The target is an amidotransferase from Terrilactibacillus, possibly a single domain of it.

Target sequence: MKVHIIQHVPYESPGLIEDWCHENNHALEIIKQYESDQAPNVEDVEFLVIMGGPMNIYEDNRYPWLTKEKELISDCILQGKNVFGVCLGAQLIADTLGSKIYQNKEKEIGWFPIQKCTDLNVTDHIPQELMVLHWHGDTFTLPDKATRLFESEVCENQGFIYDKHVIGLQFHVEMTEENLKEIVKHSQAEFQEKGDYIQTEQEIMKFTIPKENKTFLFGLLDKMVRK

Starting binder sequence: MDDDRSFERRSERYRRFLFYELRQFLEALYELARARGNGGDDDELEELLEEALYYYQIFMQTLELFRRFMDRHGLDFDFDDLFDYFFDDFFFQ

Co-folded model of the target and the binder:
């Protein structure tokens, strides 16, 4: 399958998603919005993946590529392409589906559990509870006609599926140790904030990355491709 | 803030998660002991030990999150209550 991954900053890279592409012999193209605002033609896309980033999705004036990226996401959804978004990427998908993006009641930074909300074939390999990495202050309303997949203690909408081929996850399951080091290195200002759901750098770096994150991710992506 | 049913639901979610992690740790320890008694090779024993250490580590990390959750709600963490929960669930589920 031909997979296009949109990356918004150098330090929020595809991680395990890239490994998944290589292990399954998917053709991979990474589009780096911080180097160029080039977008693929929707006809060339089979599976669109949108990574995270520090941007606010409503800052089209500051980041002109946001407008083109939202159009690409919308076109991919309408044409029945596979679409998968992480963190900012999930918020971009939700926005194109008519959702509001707004500040969550608590900023979540660090390792916290999520809960599975719905038993579907696409998520039947995922345990009821899972420890995942959080790095967000914003959330989204559930898109119309979407099914809520996951929630956390302080964020009701952690993941959704729309029309069987579109999935957005507010949290991260793609992290490698290298990716985690890069995010922590480039996000130092966020540790100056205080909150019940903000871990220290030491707590985040000492946490063993759960092996279940890879099983979650690869199983999910495999099921999206086989549909 | 969330109502009492929301607190109880979230508390139960932590306890289920901790129980899963503890069960995985104990199962790994049992398999390690069995493999050692059956003359398992060094690679098999090392793999089982690493699995046990992994589940021990994530259990302890999850336990700390649960303590913080209880503290945020003005409640003391009580290991005896948690142990009673695990014992009942482990043997009578």
């Amino acid at each position: 399958m031909k997979v296009h991954i949109i990356q918004h900053v150098p330090y929020e890279s595809p991680g395990l998603i890239e490994d998944w592409c290589h292990e399954n012999n998917h053709a991979l193209e990474i589009i780096k919005q911080y180097e160029s605002d080039q977008a693929p033609n929707v006809e060339d896309v089979e599976f669109l993946v949108i990574m995270g980033g520090p941007m606010n999705i409503y800052e089209d004036n500051r980041y002109p590529w946001l407008t083109k990226e939202k159009e690409l996401i919308s076109d991919c959804i309408l044409q029945g392409k596979n679409v998968f978004g992480v963190c900012l990427g999930a918020q971009l998908i939700a926005d194109t589906l008519g959702s509001k993006i707004y500040q969550n009641k608590e900023k979540e930074i660090g390792w916290f559990p999520i809960q599975k909300c719905t038993d579907l074939n696409v998520t039947d390999h995922i345990p009821q509870e899972l420890m995942v990495l959080h790095w967000h202050g914003d959330t989204f309303t559930l898109p119309d006609k979407a099914t809520r997949l996951f929630e956390s203690e302080v964020c009701e909408n952690q993941g959704f599926i729309y029309d069987k081929h579109v999935i957005g996850l507010q949290f991260h399951v793609e992290m490698t140790e290298e990716n985690l080091k890069e995010i922590v290195k480039h996000s130092q200002a966020e540790f100056q904030e205080k909150g019940d759901y903000i871990q220290t750098e030491q707590e985040i770096m000492k946490f063993t990355i759960p092996k279940e994150n890879k099983t979650f991710l690869f199983g999910l992506l495999d099921k999206m491709v086989r549909k | 803030m969330d109502d009492d049913r929301s607190f109880e639901r979230r508390s139960e979610r932590y306890r289920r998660f901790l129980f899963y992690e503890l069960r995985q740790f104990l199962e790994a320890l049992y398999e390690l002991a069995r493999a050692r008694g059956n003359g398992g090779d060094d690679d098999e024993l090392e793999e089982l030990l690493e699995e046990a250490l992994y589940y021990y580590q994530i259990f302890m990390q999850t336990l700390e999150l649960f303590r913080r959750f209880m503290d945020r709600h003005g409640l003391d963490f009580d290991f005896d209550d948690l142990f009673d929960y695990f014992f009942d669930d482990f043997f009578f589920q």

All structures and binding outcomes here are computed by a model, not measured.

The first mutant puts histidine in place of the binder's Arg13 and tyrosine in place of its Arg68. Arg13, in the first helix, packs against the target's Gln115 and forms a salt bridge with Glu151; Arg68, in the second, pairs with the target's Glu203. Carrying both mutations, the binder is predicted to bind worse than the starting design, which remains the reference. No reliable bound structure emerges. Removing positive charges that face glutamates may be costly, but neither mutation can be blamed individually.

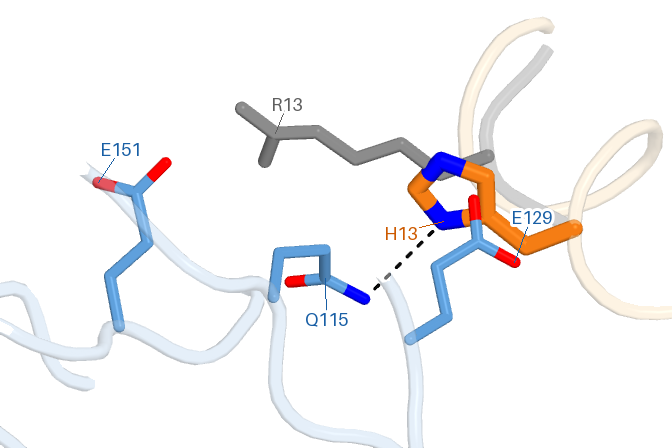
Histidine in place of Arg13 near Gln115, Glu129 and Glu151, with the old side chain gray, the new one orange and target residues blue. Only one of the repeated predictions is pictured each time, with dashes for its possible hydrogen bonds; the text goes by what most predictions agree on, which may be fewer bonds.

Next comes tyrosine in place of Phe69, a second-helix residue resting against the target's Glu153. Against the target, this mutant is predicted to perform on par with the reference, and it is not kept. Tyrosine makes the same contact, although the binder's Arg10 loses its salt bridge to Glu153. The added hydroxyl seems to offer no net gain.

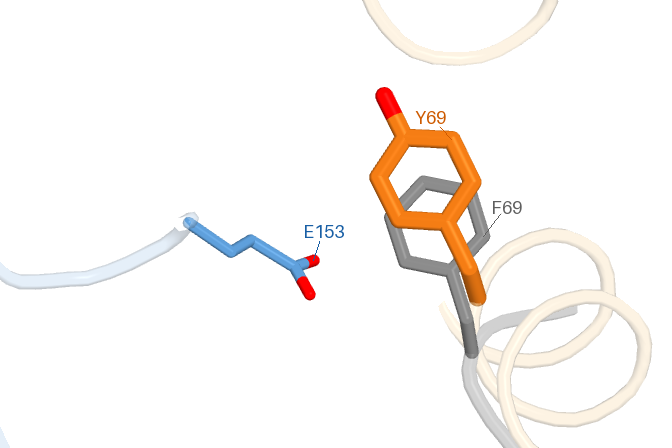
Tyrosine in place of Phe69, beside the target's Glu153.

Methionine in place of Arg16 is then combined with alanine in place of Thr62. Arg16, in the first helix, forms a salt bridge with the target's Glu129, while Thr62, in the second, only grazes the target's Met131. The pair is predicted to impair binding and is dropped. The model cannot place this mutant with confidence, and the two effects cannot be separated here.

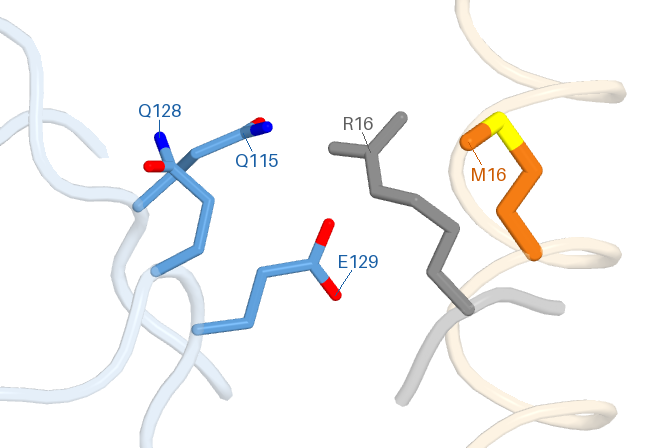
Methionine in place of Arg16, near the target's Gln115, Gln128 and Glu129.

Methionine in place of Arg16, the partner of the target's Glu129, is also tried alone. Carrying it, the binder is expected to attach far less firmly than the reference. Its position on the target is again uncertain. Methionine is long and flexible but neutral, which suggests that positive charge matters beside this glutamate.

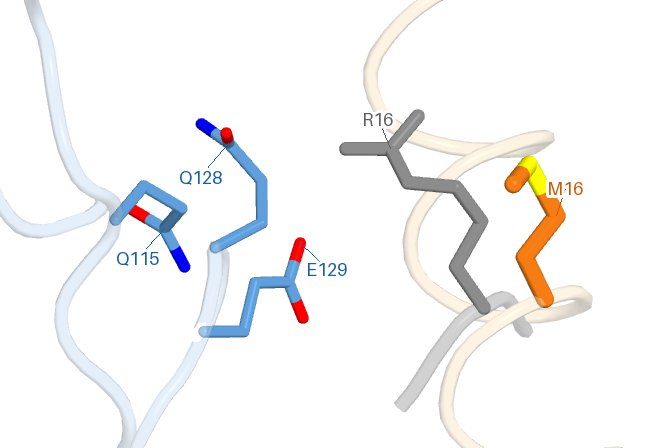
The single mutation of Arg16 to methionine, with the target's Gln115, Gln128 and Glu129.

The next mutant has threonine in place of Arg68 and lysine in place of Arg72, both in the second helix. Arg68 pairs with the target's Glu203. Arg72 forms a salt bridge with the target's Glu153, lies against Asp196 and Tyr197, and hydrogen-bonds to that tyrosine. If the binder takes on both, its engagement is expected to be impaired. No dependable pose is found. Threonine lacks charge and reach, and lysine offers fewer hydrogen-bond donors than arginine, so either could be responsible.

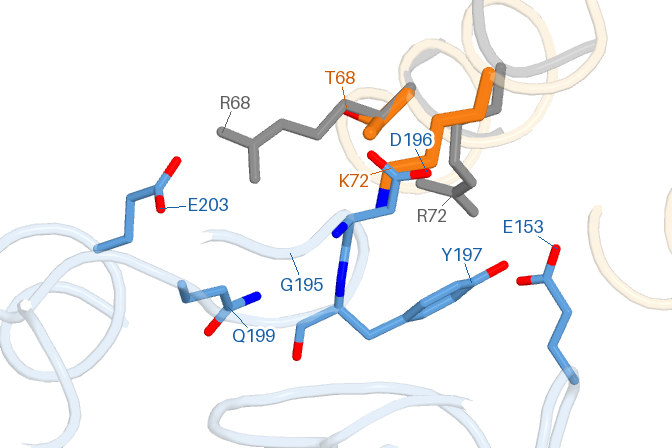
Lysine in place of Arg72 and threonine in place of Arg68, laid onto the earlier design's pose near the target's Glu153, Asp196, Tyr197 and Glu203.

Phenylalanine in place of Leu65 alters a second-helix residue that sits against the target's Phe112 and Met131. The predicted verdict on binding is unfavorable, and leucine stays. A rigid ring may be too bulky for this hydrophobic patch, though there is no trustworthy structure to confirm it.

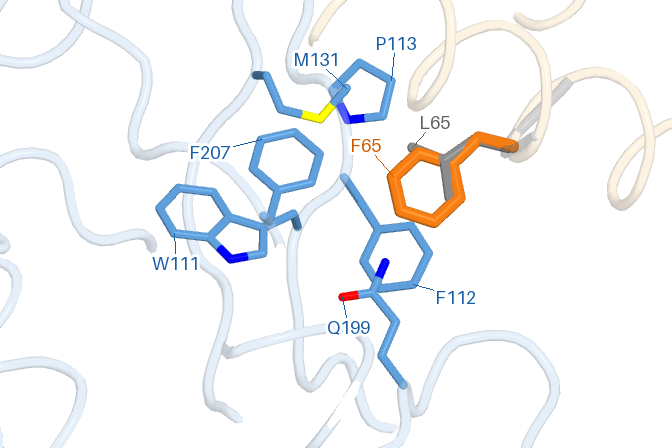
Phenylalanine in place of Leu65, laid onto the earlier design's pose near the target's Trp111, Phe112, Met131 and Phe207.

Aspartate in place of Glu51 shortens a second-helix side chain that forms a salt bridge with the target's Lys211. Carrying it, the binder is predicted to bind worse than the reference, which is still the starting design. The charge is unchanged and the bound arrangement is uncertain, so the contacts offer no explanation.

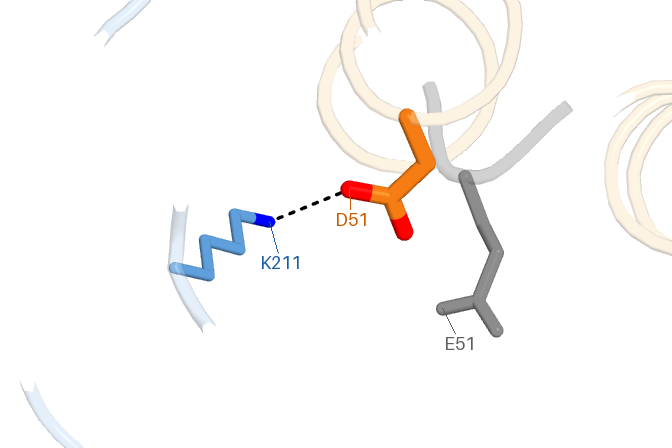
Aspartate in place of Glu51, near the target's Lys211.

Tryptophan in place of Arg10 changes a first-helix residue that leans on the target's Glu153 and forms a salt bridge with it. This mutant is predicted to perform far better against the target and becomes the reference. The tryptophan spreads across the target's Pro113, Ile114, Gln115, Glu151, Ser152 and Glu153. Elsewhere, the binder's Arg13 now touches Glu129 and its His73 hydrogen-bonds to Glu153. Covering this strand and loop surface with a broad ring appears to be worth more than the exposed ion pair.

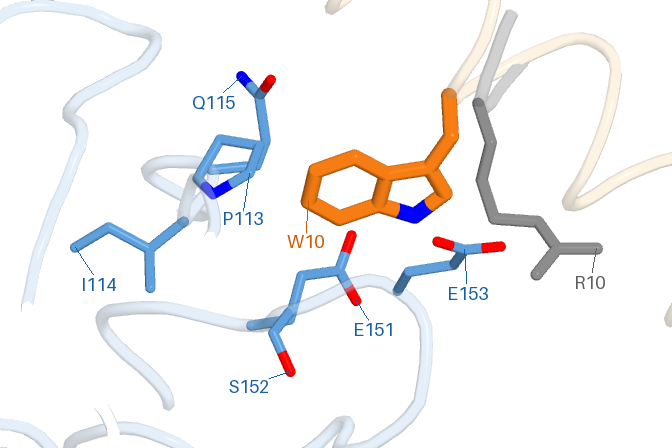
Tryptophan in place of Arg10, with the target's Pro113, Ile114, Gln115, Glu151, Ser152 and Glu153.

On this background, leucine in place of Tyr54 is combined with tyrosine in place of Phe69, the residue against the target's Glu153. Tyr54, in the second helix, lies along the target's Thr208, Pro210 and Lys211, hydrogen-bonding to the Lys211 backbone and to Glu212. Together the mutations are predicted to impair binding severely, and both are discarded. Leucine keeps the packing but neither hydrogen bond, and the binder's Gln61 loses its bond to the target's Thr208 backbone. Tyr69 still touches Glu153 and was neutral earlier, so suspicion falls on position 54, although that mutation is not tested alone.

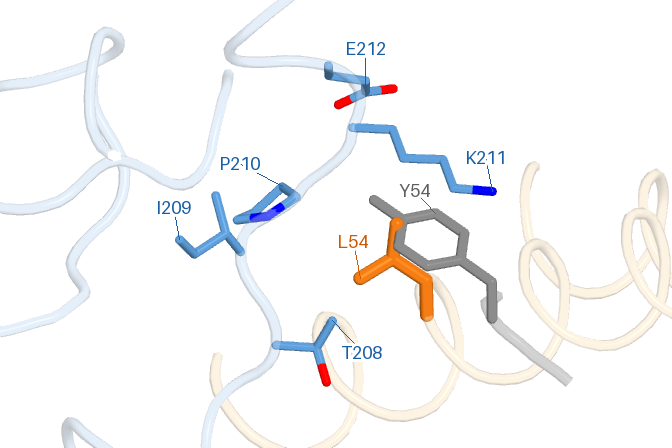
Leucine in place of Tyr54, beside the target's Thr208, Pro210, Lys211 and Glu212.

Phenylalanine in place of Arg13 follows. In the reference, this arginine hydrogen-bonds to the target's Gln115, touches Glu129 and pairs with Glu151. With phenylalanine, the binder is expected to attach less firmly, so the reference stands. The ring contacts the target's Pro113, Ile114 and Glu129, while the binder's Arg9 takes over the Glu151 salt bridge. With that bridge replaced, the cost may lie in fitting another large ring one helical turn from Trp10.

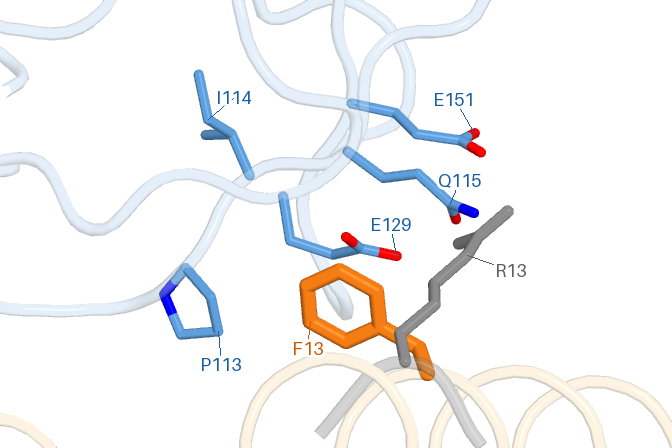
Phenylalanine in place of Arg13, among the target's Pro113, Ile114, Gln115, Glu129 and Glu151.

Valine in place of Arg13 removes the same side chain from the target's Gln115, Glu129 and Glu151. If the binder takes it on, engagement is predicted to be enhanced, and this mutant becomes the reference. Valine nestles against the target's Pro113 and Glu129, and the binder's Arg9 both pairs with Glu151 and hydrogen-bonds to Gln115. A compact side chain plausibly leaves Arg9 room to assume the polar contacts more fully than phenylalanine does.

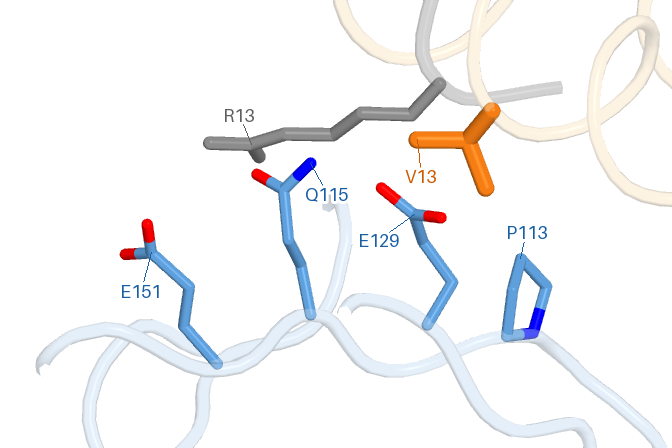
Valine in place of Arg13, with the target's Pro113, Gln115, Glu129 and Glu151.

Glycine in place of Phe69 removes the ring that rests on the target's Glu153. The computed verdict on binding is unfavorable. Glycine makes no lasting contact with the target, and its flexibility may also weaken the helix. Phenylalanine is retained.

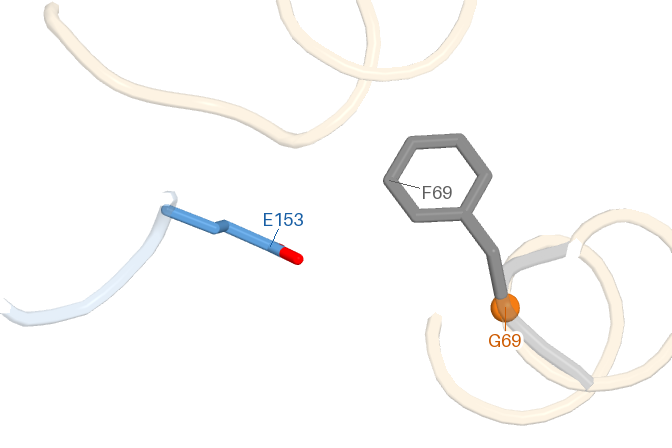
Glycine in place of Phe69, near the target's Glu153.

Aspartate in place of Glu51 is tried again, now in a reference where the glutamate has no stable target contact. Carrying it, the binder is predicted to bind much like the reference, and the mutation is not adopted. Aspartate does form a salt bridge with the target's Lys211, but this exposed pairing seems to add little. The contrast with the earlier result shows that a mutation's predicted effect can depend on its background.

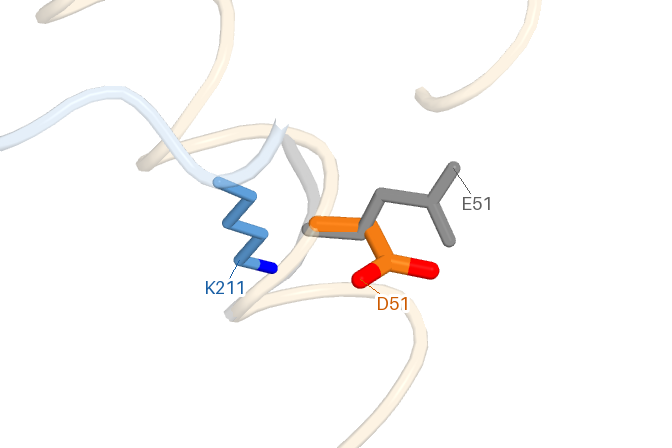
Aspartate in place of Glu51 on the later background, with the target's Lys211.

Threonine in place of Phe69 again changes the side chain facing the target's Glu153. This mutant is predicted to perform worse than the reference and is set aside. Threonine only brushes Glu153, and the binder's His73 loses its hydrogen bond to that residue. Since tyrosine is tolerated while glycine and threonine are not, the position appears to need the reach of an aromatic ring.

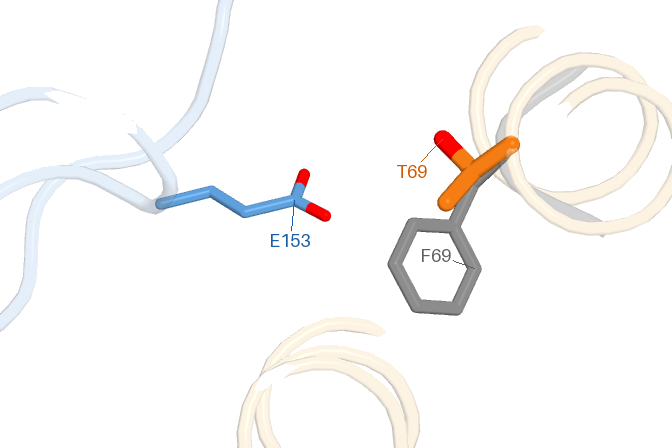
Threonine in place of Phe69, facing the target's Glu153.

Leucine in place of Phe17 comes with arginine in place of Gln57. Phe17, in the first helix, covers the target's Pro113, Glu129, Leu130 and Met131; Gln57, in the second, makes only glancing contact with the target's Thr208. The pair is predicted to improve binding and gives a new reference. Leucine touches just Glu129 and Leu130, and arginine still only skims Thr208. The binder's Val13 and Arg16 gain packing against the target's Gln115 and Glu129 respectively, and its Tyr20 gains a hydrogen bond to Glu212 as Tyr54 loses one. The first helix may settle more closely, but neither mutation can be credited alone.

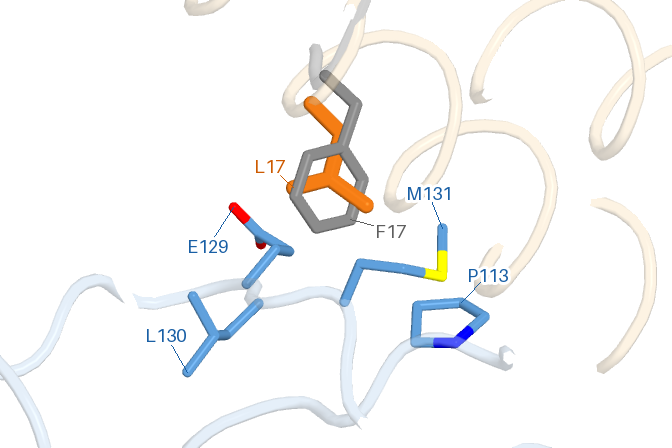
Leucine in place of Phe17, with the target's Pro113, Glu129, Leu130 and Met131.

Lysine in place of Arg16 changes the residue that now both lies against the target's Glu129 and forms a salt bridge with it. Carrying lysine, the binder is expected to attach about as firmly as the reference, so arginine stays. Lysine keeps the packing without the bridge. Set beside the methionine result on the starting design, this suggests that nearby positive charge matters more than the exact pairing.

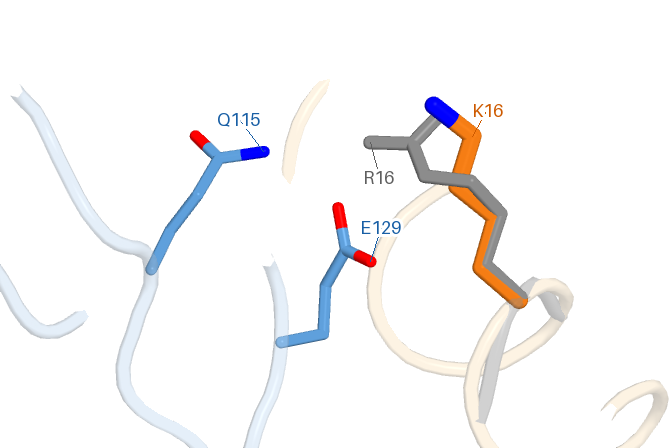
Lysine in place of Arg16, near the target's Gln115 and Glu129.

The best design overall carries Trp10, Val13, Leu17 and Arg57. It is predicted to bind far better than the starting design, and its interface is modelled with confidence.

Final binder sequence: MDDDRSFERWSEVYRRLLFYELRQFLEALYELARARGNGGDDDELEELLEEALYYYRIFMQTLELFRRFMDRHGLDFDFDDLFDYFFDDFFFQ

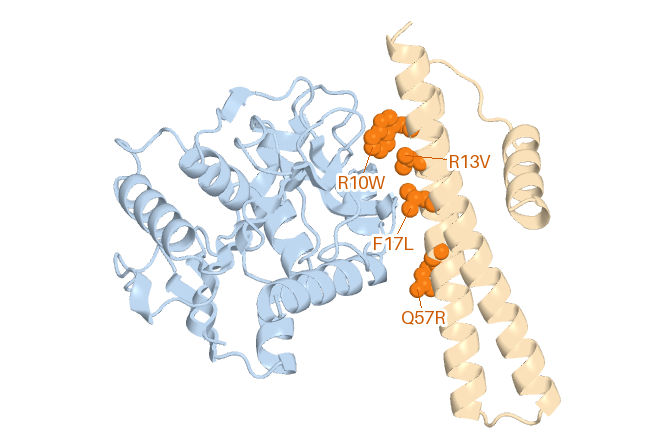
The final complex, with the target pale blue, the binder pale orange and side chains that differ from the start shown as orange spheres.

On the binder's first helix, the predictions favor a broad aromatic at position 10, covering the target's Pro113 to Gln115 and Glu151 to Glu153. They favor compact valine over a ring at 13, with Arg9 serving Gln115 and Glu151, and a positive residue at 16 beside Glu129. Leucine at 17 and arginine at 57 are supported only as a pair.

On the second helix, they favor keeping Tyr54 and Gln61, which hydrogen-bond to the backbone of the target's Lys211 and Thr208, along with leucine at 65 against the hydrophobic patch and an aromatic at 69 against Glu153. Arg68 and Arg72, facing the target's Glu203 and Glu153, also look worth keeping, though they were changed only in combinations. The predictions weigh against neutralizing position 16, putting phenylalanine at 13 or 65, and shrinking 69, and they show no benefit from shortening Glu51.